A tyrosine on a helix is the landmark of this binding site. Hydrophobic and acidic side chains surround it, and a run of beta strands lies alongside. It belongs to a HicB family antitoxin from a type II toxin-antitoxin system in Chloroflexota, and the binder designed against it was an antibody Fv. All structures and binding effects here were computed, not measured.

The target sequence: MDRIIYSIEESILDGTYQAYCPELIITSFGDTSDEAKESLRREIGSYLEDCEELGVLDDVLIEAGFYDNDEVWMSSLVTPPKEPKITII

The starting design: VH: EVQLVQSGAEVKKPGSSVKVSCKASGYSFRHSEISWVRQAPGQGLEWMGEIYIKYDQTYYAQKFQGRVTITADESTSTAYMELSSLRSEDTAVYYCARPGPVQRTALAYWGQGTLVTVSS VL: NFMLTQPHSVSESPGKTVTISCTRSSGDISRNGVQWYQQRPGSAPTTVIYRGIFRPSGVPDRFSGSIDSSSNSASLTISGLKTEDEADYYCQSQDPFILIRVFGGGTKLTVL

A model of the two together, with the target as the first chain:
Amino acid sequence: MDRIIYSIEESILDGTYQAYCPELIITSFGDTSDEAKESLRREIGSYLEDCEELGVLDDVLIEAGFYDNDEVWMSSLVTPPKEPKITII
Amino acid sequence: EVQLVQSGAEVKKPGSSVKVSCKASGYSFRHSEISWVRQAPGQGLEWMGEIYIKYDQTYYAQKFQGRVTITADESTSTAYMELSSLRSEDTAVYYCARPGPVQRTALAYWGQGTLVTVSS
Amino acid sequence: NFMLTQPHSVSESPGKTVTISCTRSSGDISRNGVQWYQQRPGSAPTTVIYRGIFRPSGVPDRFSGSIDSSSNSASLTISGLKTEDEADYYCQSQDPFILIRVFGGGTKLTVL
Repeated sequence: MDRIIYSIEESILDGTYQAYCPELIITSFGDTSDEAKESLRREIGSYLEDCEELGVLDDVLIEAGFYDNDEVWMSSLVTPPKEPKITII
Repeated sequence: EVQLVQSGAEVKKPGSSVKVSCKASGYSFRHSEISWVRQAPGQGLEWMGEIYIKYDQTYYAQKFQGRVTITADESTSTAYMELSSLRSEDTAVYYCARPGPVQRTALAYWGQGTLVTVSS
Repeated sequence: NFMLTQPHSVSESPGKTVTISCTRSSGDISRNGVQWYQQRPGSAPTTVIYRGIFRPSGVPDRFSGSIDSSSNSASLTISGLKTEDEADYYCQSQDPFILIRVFGGGTKLTVL
């Protein structure tokens, strides 16, 4: 399970940066935009590792709207621009 | 096996406070959220608030803001909900609940509930 | 923030189909997900639908969920009604940026 391309939505609440992945409905936080996005990447990675340990990873990704194009798990919400991709399990 | 075990039933007088505990086992306590939901007799479910334990951040329903405090103790894997300035309409069963690993948006695991009775 | 509105009660005969609606007052229901819970008397709720349309393991396939973006609503549909389906049903949605959850008022399903 190699790479996953997902969307990120950003927000600021009371001086705290938030990064949100709508496909997986995971929110993460940071003192800067970059920290929030990195924290989100790590939360997603940890979540998907847990799903793989439970034997349900593919089901979770399909239910979240990802599809496997034989190279990466691609979100149906992402058109092919430049930001951000990632990763990894 | 994931379990949430709550403290026992309590009888309180109006104006006092109650603190309900929720001891978690069978999963990584630090990497989860704990919600508190109450249900008055014959009434619907009412979300009170949630703690993100990893970030030590807590969010409350507007109705309870200023009266509810949700905390967690990682060393004992226990979450707490304290409701102050109790009134008779606070009589309810109080549940702790958490998401599942797959069903992250749903409260998949629930404690057994704690009856809090507020009466004179 | 927002409210979720459900009918107070619905009833239908065994073997028939019932649909329970859940309307969100503001914010896009399709974007933030909807959960459905079943609660029998004296028990904690159990999840029957998450993310609008998905069933947890062990939930019969006669339970289904749907989203209608045009009316900003979700629906729980139970086909082939059985007497054991008689329970209270709650929808729940969230706002992931202000990190709140909201339950609907609940619907009492009677199977006659």

Numbering runs sequentially along each chain rather than following an antibody scheme. At the start, that target tyrosine, Y47, hydrogen-bonded to the backbone of CDR-H3. CDR-H2 met target E43, CDR-L3 lay on the strands, and other light-chain residues reached target E9 and E63.

## Trial 1: light-chain R51Y

Against the starting design, light-chain R51Y was predicted to make a poorer binder. This CDR-L2 arginine had rested on target I25. The tyrosine variant could not be placed reliably on the target, leaving no new contacts to explain the result. The arginine stayed.

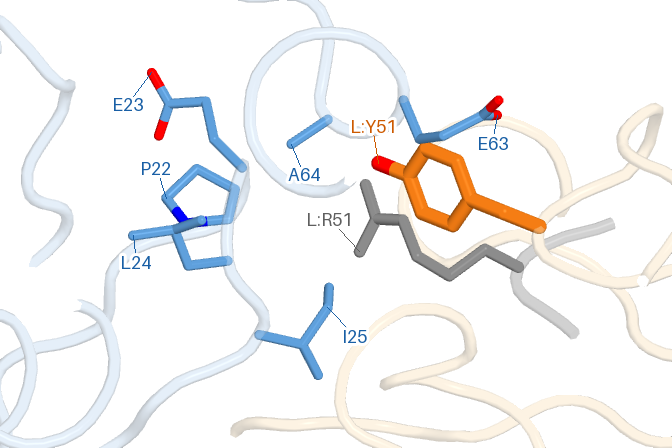
Light-chain R51Y near target E23, I25 and A64, with the old side chain in gray, the new one in orange and target residues in blue. Only one of the repeated predictions is pictured each time, with dashes for its possible hydrogen bonds; the text counts only contacts that most of the models share.

## Trial 2: heavy-chain P101L, light-chain F97Q

With heavy-chain P101L and light-chain F97Q, the modelled hold on the target was firmer than the running best's. In CDR-H3, the proline had touched target L54 and made a backbone hydrogen bond to Y47, whereas leucine only grazed Y47. In CDR-L3, phenylalanine's contacts with target S11, Q18 and Y20 gave way to a hydrogen bond from glutamine to target E9.

Elsewhere, heavy-chain Y52, Y55 and Y59 gained packing on the strands, while heavy-chain R104 left target I26 and light-chain P96 lost its bond to target T27. A better fit along the strands may have helped, though neither change can take sole credit. Both were carried forward.

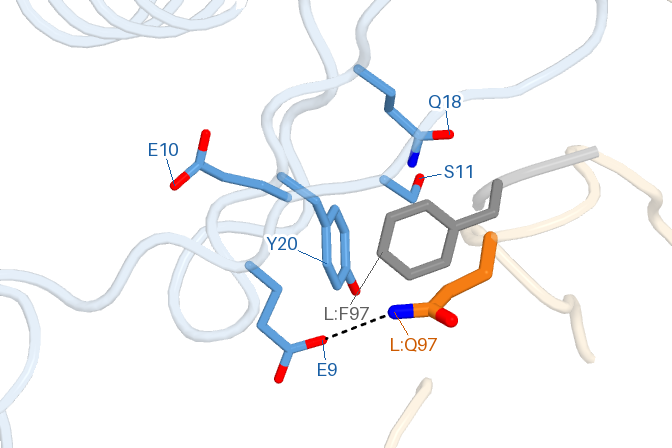
Light-chain F97Q beside target E9, S11, Q18 and Y20.

## Trial 3: light-chain P96L

The light-chain P96L form was predicted to grip the target far more tightly than the running best. The CDR-L3 proline by then lay against target Y20, its backbone hydrogen-bonded to target Q18. Leucine kept both contacts and also reached target I25, suggesting that the longer nonpolar side chain filled this patch better.

Heavy-chain Q57 also gained contact with target T16, light-chain R51 with target A64, and the backbone of light-chain Q97 with target S11. This became the running best.

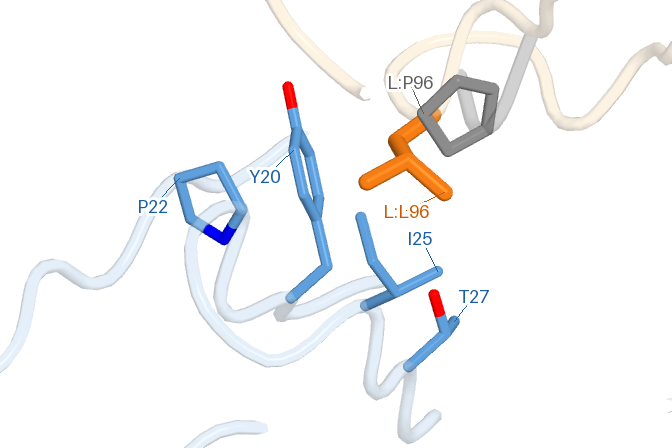
Light-chain P96L among target Y20, P22, I25 and T27.

## Trial 4: light-chain R51F and F54Q

Against the running best, light-chain R51F with F54Q was computed to give a much poorer binder. The arginine had hydrogen-bonded to the backbone of target E23 and leaned on A64. Phenylalanine, whose ring cannot donate such a bond, found no lasting contact. Light-chain position 54 still touched target E63 as glutamine, so losing the arginine seemed the likelier cause. Neither change was kept.

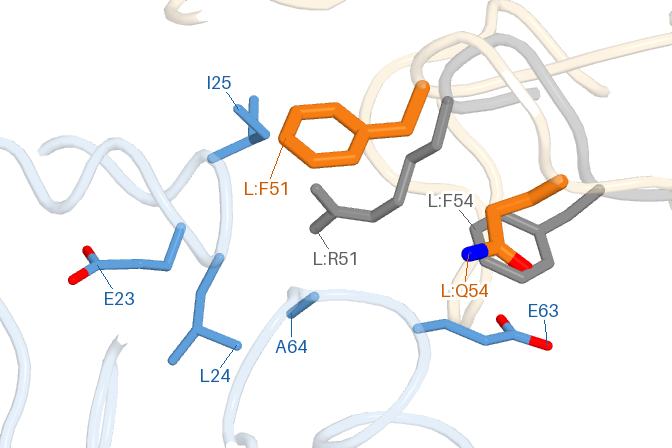
Light-chain R51F and F54Q with target E23, E63 and A64.

## Trial 5: heavy-chain L101V, light-chain R31L

Judged against the running best, the variant with heavy-chain L101V and light-chain R31L had a looser predicted hold. Valine only brushed target Y47 and L54, little different from leucine's faint contact. In CDR-L1, however, arginine's salt bridge to target E9 became a glancing touch on target L77. The missing charge pair was a plausible cause, and both changes were dropped.

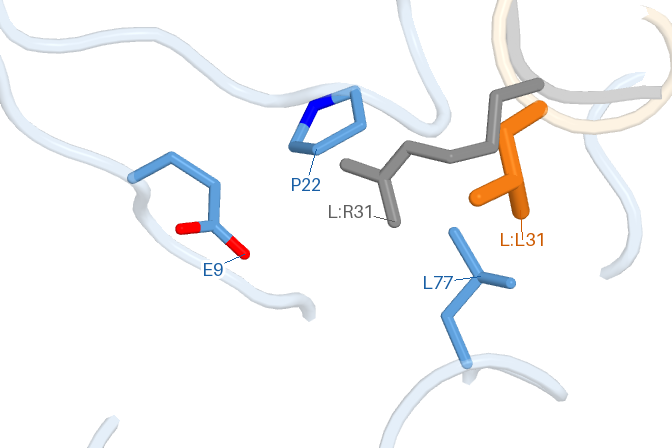
Light-chain R31L near target E9, P22 and L77.

## Trial 6: heavy-chain Q57G, light-chain Y50L

The form carrying heavy-chain Q57G and light-chain Y50L was expected to grip far less tightly than the running best. The CDR-H2 glutamine had lain across target T16 and F29, and the framework tyrosine had both touched and hydrogen-bonded to target E63. Glycine has no side chain to pack and leucine no hydroxyl, but without a dependable model of the new complex, those explanations remained guesses. The pair was set aside.

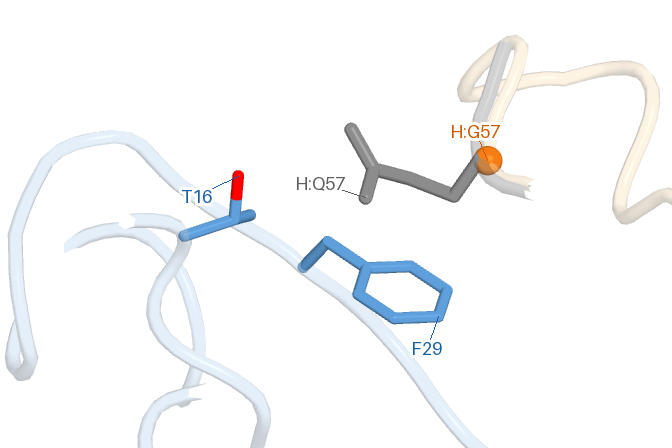
Heavy-chain Q57G, laid onto the earlier design's pose, beside target T16 and F29.

## Trial 7: heavy-chain Y55D, light-chain F54T

Heavy-chain Y55D with light-chain F54T was predicted to leave the binder much poorer than the running best. The CDR-H2 tyrosine had hydrogen-bonded to target S28, S39 and E43 while packing there. Aspartate retained only its contact with target F29, and probably put an unwelcome negative charge near E43. Threonine still met target E63, as phenylalanine had. New bonds elsewhere, including heavy-chain H31 to target E43, evidently did not compensate, and the running best stood.

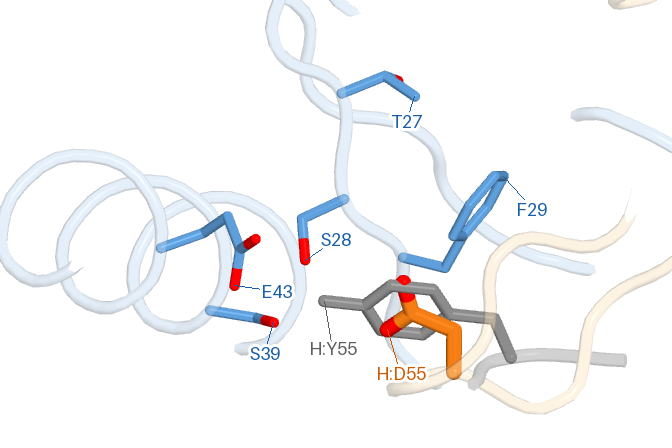
Heavy-chain Y55D with target S28, F29, S39 and E43.

## Trial 8: light-chain R51G

The light-chain R51G variant's computed hold was far looser than the running best's. Glycine removed the side chain that had reached target A64 and the backbone of E23, and may also have made the loop floppier. No trustworthy bound arrangement emerged to check either idea. Arginine was retained.

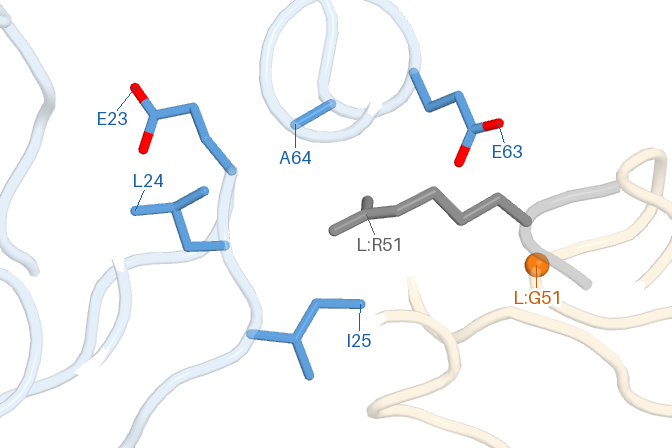
Light-chain R51G near target E23, I25 and A64.

## Trial 9: heavy-chain V102D

The heavy-chain V102D form was predicted to grip far less tightly than the running best. This CDR-H3 valine had sat against target V56, with its backbone bonded to target Y47. The variant's placement was uncertain, but burying a charge near target L54, V56 and V60 would probably be costly, since aspartate must shed water without gaining a partner. Valine stayed.

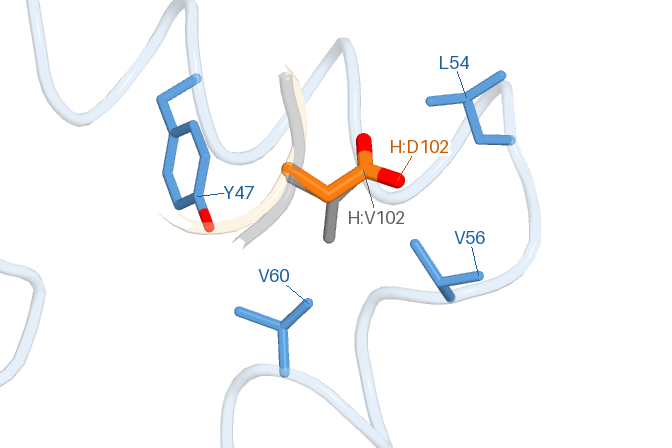
Heavy-chain V102D, laid onto the earlier design's pose, among target Y47, L54, V56 and V60.

## Trial 10: heavy-chain Y52L

Against the running best, heavy-chain Y52L gave a much poorer binder in the predictions. The CDR-H2 tyrosine had spanned target T27 and F29, while leucine reached only F29. Heavy-chain Y55 and Q57 and light-chain Q97 also lost contacts with the strands, hinting that the broad ring helped seat a larger surface. The change was not kept.

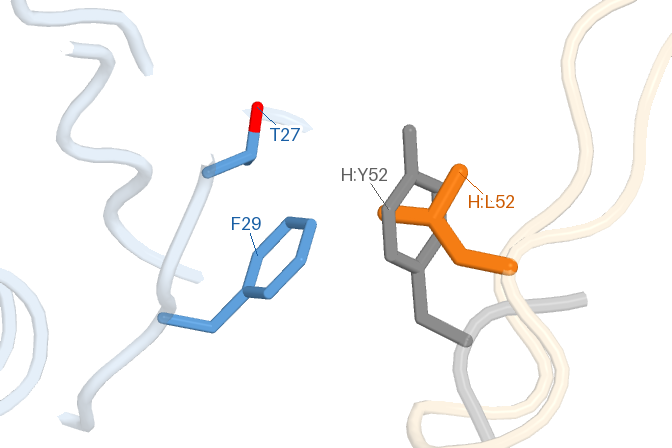
Heavy-chain Y52L beside target T27 and F29.

## Trial 11: light-chain L96E and L99D

With light-chain L96E and L99D, the modelled hold was far looser than the running best's. Glutamate at position 96 lost leucine's contacts with target Q18, Y20 and I25. The leucine at 99 had covered target L13, Q18, T27 and F29, whereas aspartate offered just a hydrogen bond to Q18. Charged groups seemed ill suited to these largely nonpolar patches, although their separate costs were unknown. Both leucines stayed.

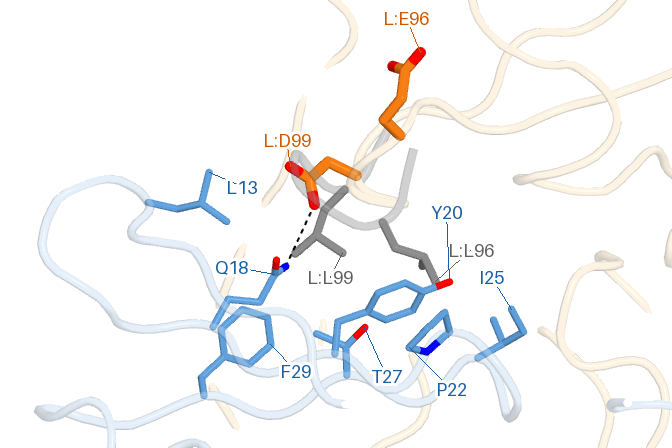
Light-chain L96E and L99D with target L13, Q18, Y20, I25, T27 and F29.

## Trial 12: heavy-chain Y52F, light-chain Q97N

The form with heavy-chain Y52F and light-chain Q97N was computed to grip less tightly than the running best. Phenylalanine preserved the packing on target T27 and F29, while the shorter asparagine exchanged a backbone bond to target S11 for contact with Y20. Heavy-chain Y55 lost its hydrogen bonds to target S28 and S39, though it now rested against S39. Either change could have disturbed that polar network, and neither was carried forward.

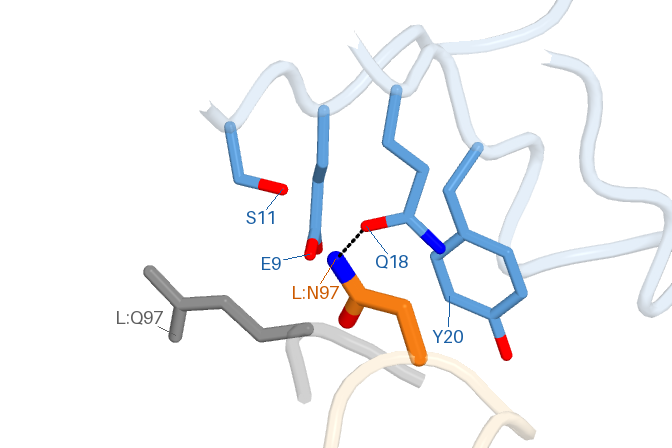
Light-chain Q97N near target E9, S11, Q18 and Y20.

## Trial 13: heavy-chain H31R and L101F

Against the running best, heavy-chain H31R with L101F was predicted to make a better binder. The CDR-H1 histidine had lacked a stable partner, but arginine hydrogen-bonded to target S46 and formed a salt bridge with D50. Where leucine had skimmed target Y47, phenylalanine settled against Y47, D50, C51 and L54 and bonded to Y47 through its backbone.

Heavy-chain V102 gave up its own bond to target Y47 and shifted from V56 to V60, while heavy-chain R104 gained hydrogen bonds to the backbone of target L24 and I25. Complementary charge and fuller packing may both have contributed. The pair entered the running best.

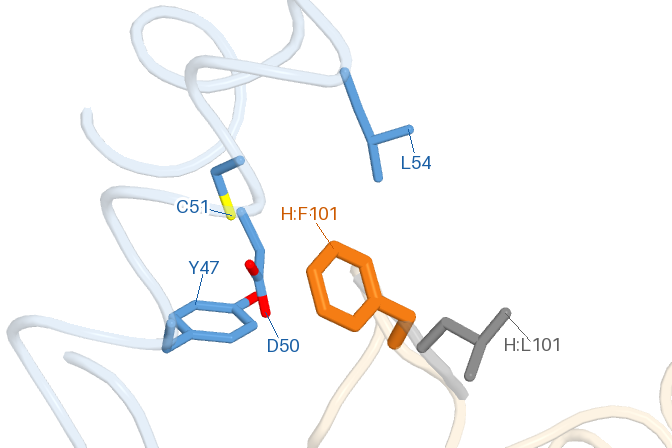
Heavy-chain L101F with target Y47, D50, C51 and L54.

## Trial 14: light-chain R51D and L99E

Judged against the running best, the light-chain R51D and L99E variant had a far looser predicted hold. Aspartate could not replace arginine as a donor to the backbone of target E23, and glutamate brought charge where leucine had covered target L13 and F29. That reasoning rested on the old contacts, since the new complex could not be modelled with confidence. Both changes were discarded.

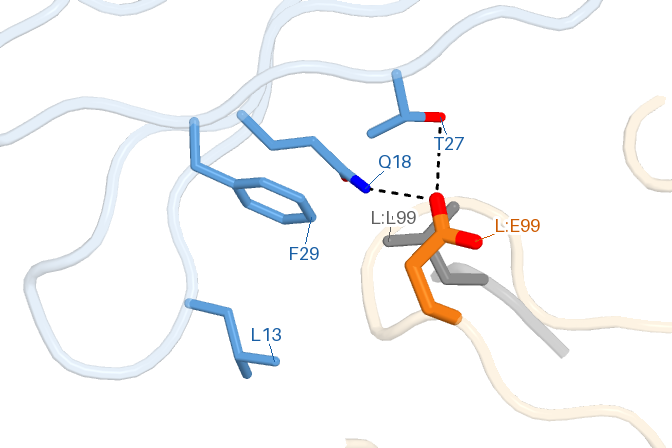
Light-chain L99E beside target L13, Q18, T27 and F29.

## Trial 15: heavy-chain Y55N, light-chain L96Y

The form with heavy-chain Y55N and light-chain L96Y was expected to grip far less tightly than the running best. Like aspartate earlier, asparagine touched target F29 but lost the hydrogen bonds to S28, S39 and E43, suggesting that reach mattered even without a charge. The new light-chain tyrosine still met target Y20 and I25, but lost leucine's contact with P22 and backbone bond to Q18. Neither change was kept.

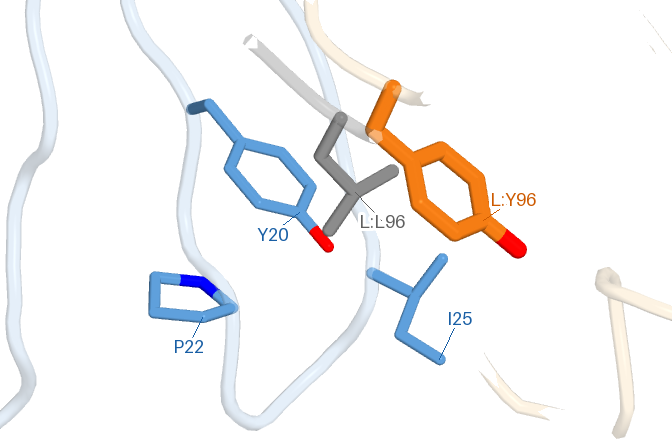
Light-chain L96Y among target Y20, P22 and I25.

## What this target wants

The best design overall came from trial 13 and was predicted to bind far better than the start, with a confidently modelled interface. Its net changes were heavy-chain H31R and P101F and light-chain P96L and F97Q.

The final design: VH: EVQLVQSGAEVKKPGSSVKVSCKASGYSFRRSEISWVRQAPGQGLEWMGEIYIKYDQTYYAQKFQGRVTITADESTSTAYMELSSLRSEDTAVYYCARPGFVQRTALAYWGQGTLVTVSS VL: NFMLTQPHSVSESPGKTVTISCTRSSGDISRNGVQWYQQRPGSAPTTVIYRGIFRPSGVPDRFSGSIDSSSNSASLTISGLKTEDEADYYCQSQDLQILIRVFGGGTKLTVL

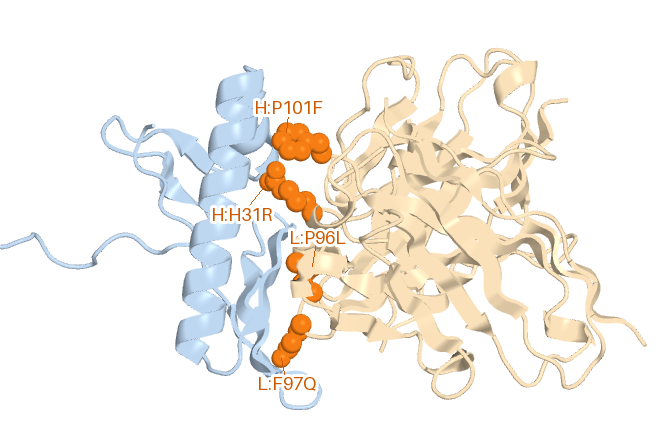
The whole final complex, with the target in pale blue, the binder in pale orange and side chains that differ from the start as orange spheres.

Along the target's helices, the predictions favored nonpolar packing bordered by positive charge. Heavy-chain F101 and V102 covered the patch around target Y47, L54 and V60, while heavy-chain R31 and K54 paired with target D50 and E43. Heavy-chain R31 and F101 were only tried together, and K54 was never varied.

Across the strands, they favored tyrosines at heavy-chain 52 and 55, for broad packing and long-reaching hydrogen bonds respectively, and leucines at light-chain 96 and 99. Light-chain L96 was the only gain traced to a single change. Glutamines at heavy-chain 57 and light-chain 97 accompanied these, on evidence from paired changes.

Elsewhere, they favored hydrogen-bond donors: light-chain R31 for target E9, light-chain Y50 for target E63, and especially light-chain R51, which met the backbone of target E23 and outranked every variant that replaced it. The moves they disfavored were removing those donors, shortening the CDR-H2 tyrosines, and putting acidic side chains on the nonpolar patches of this already acidic target.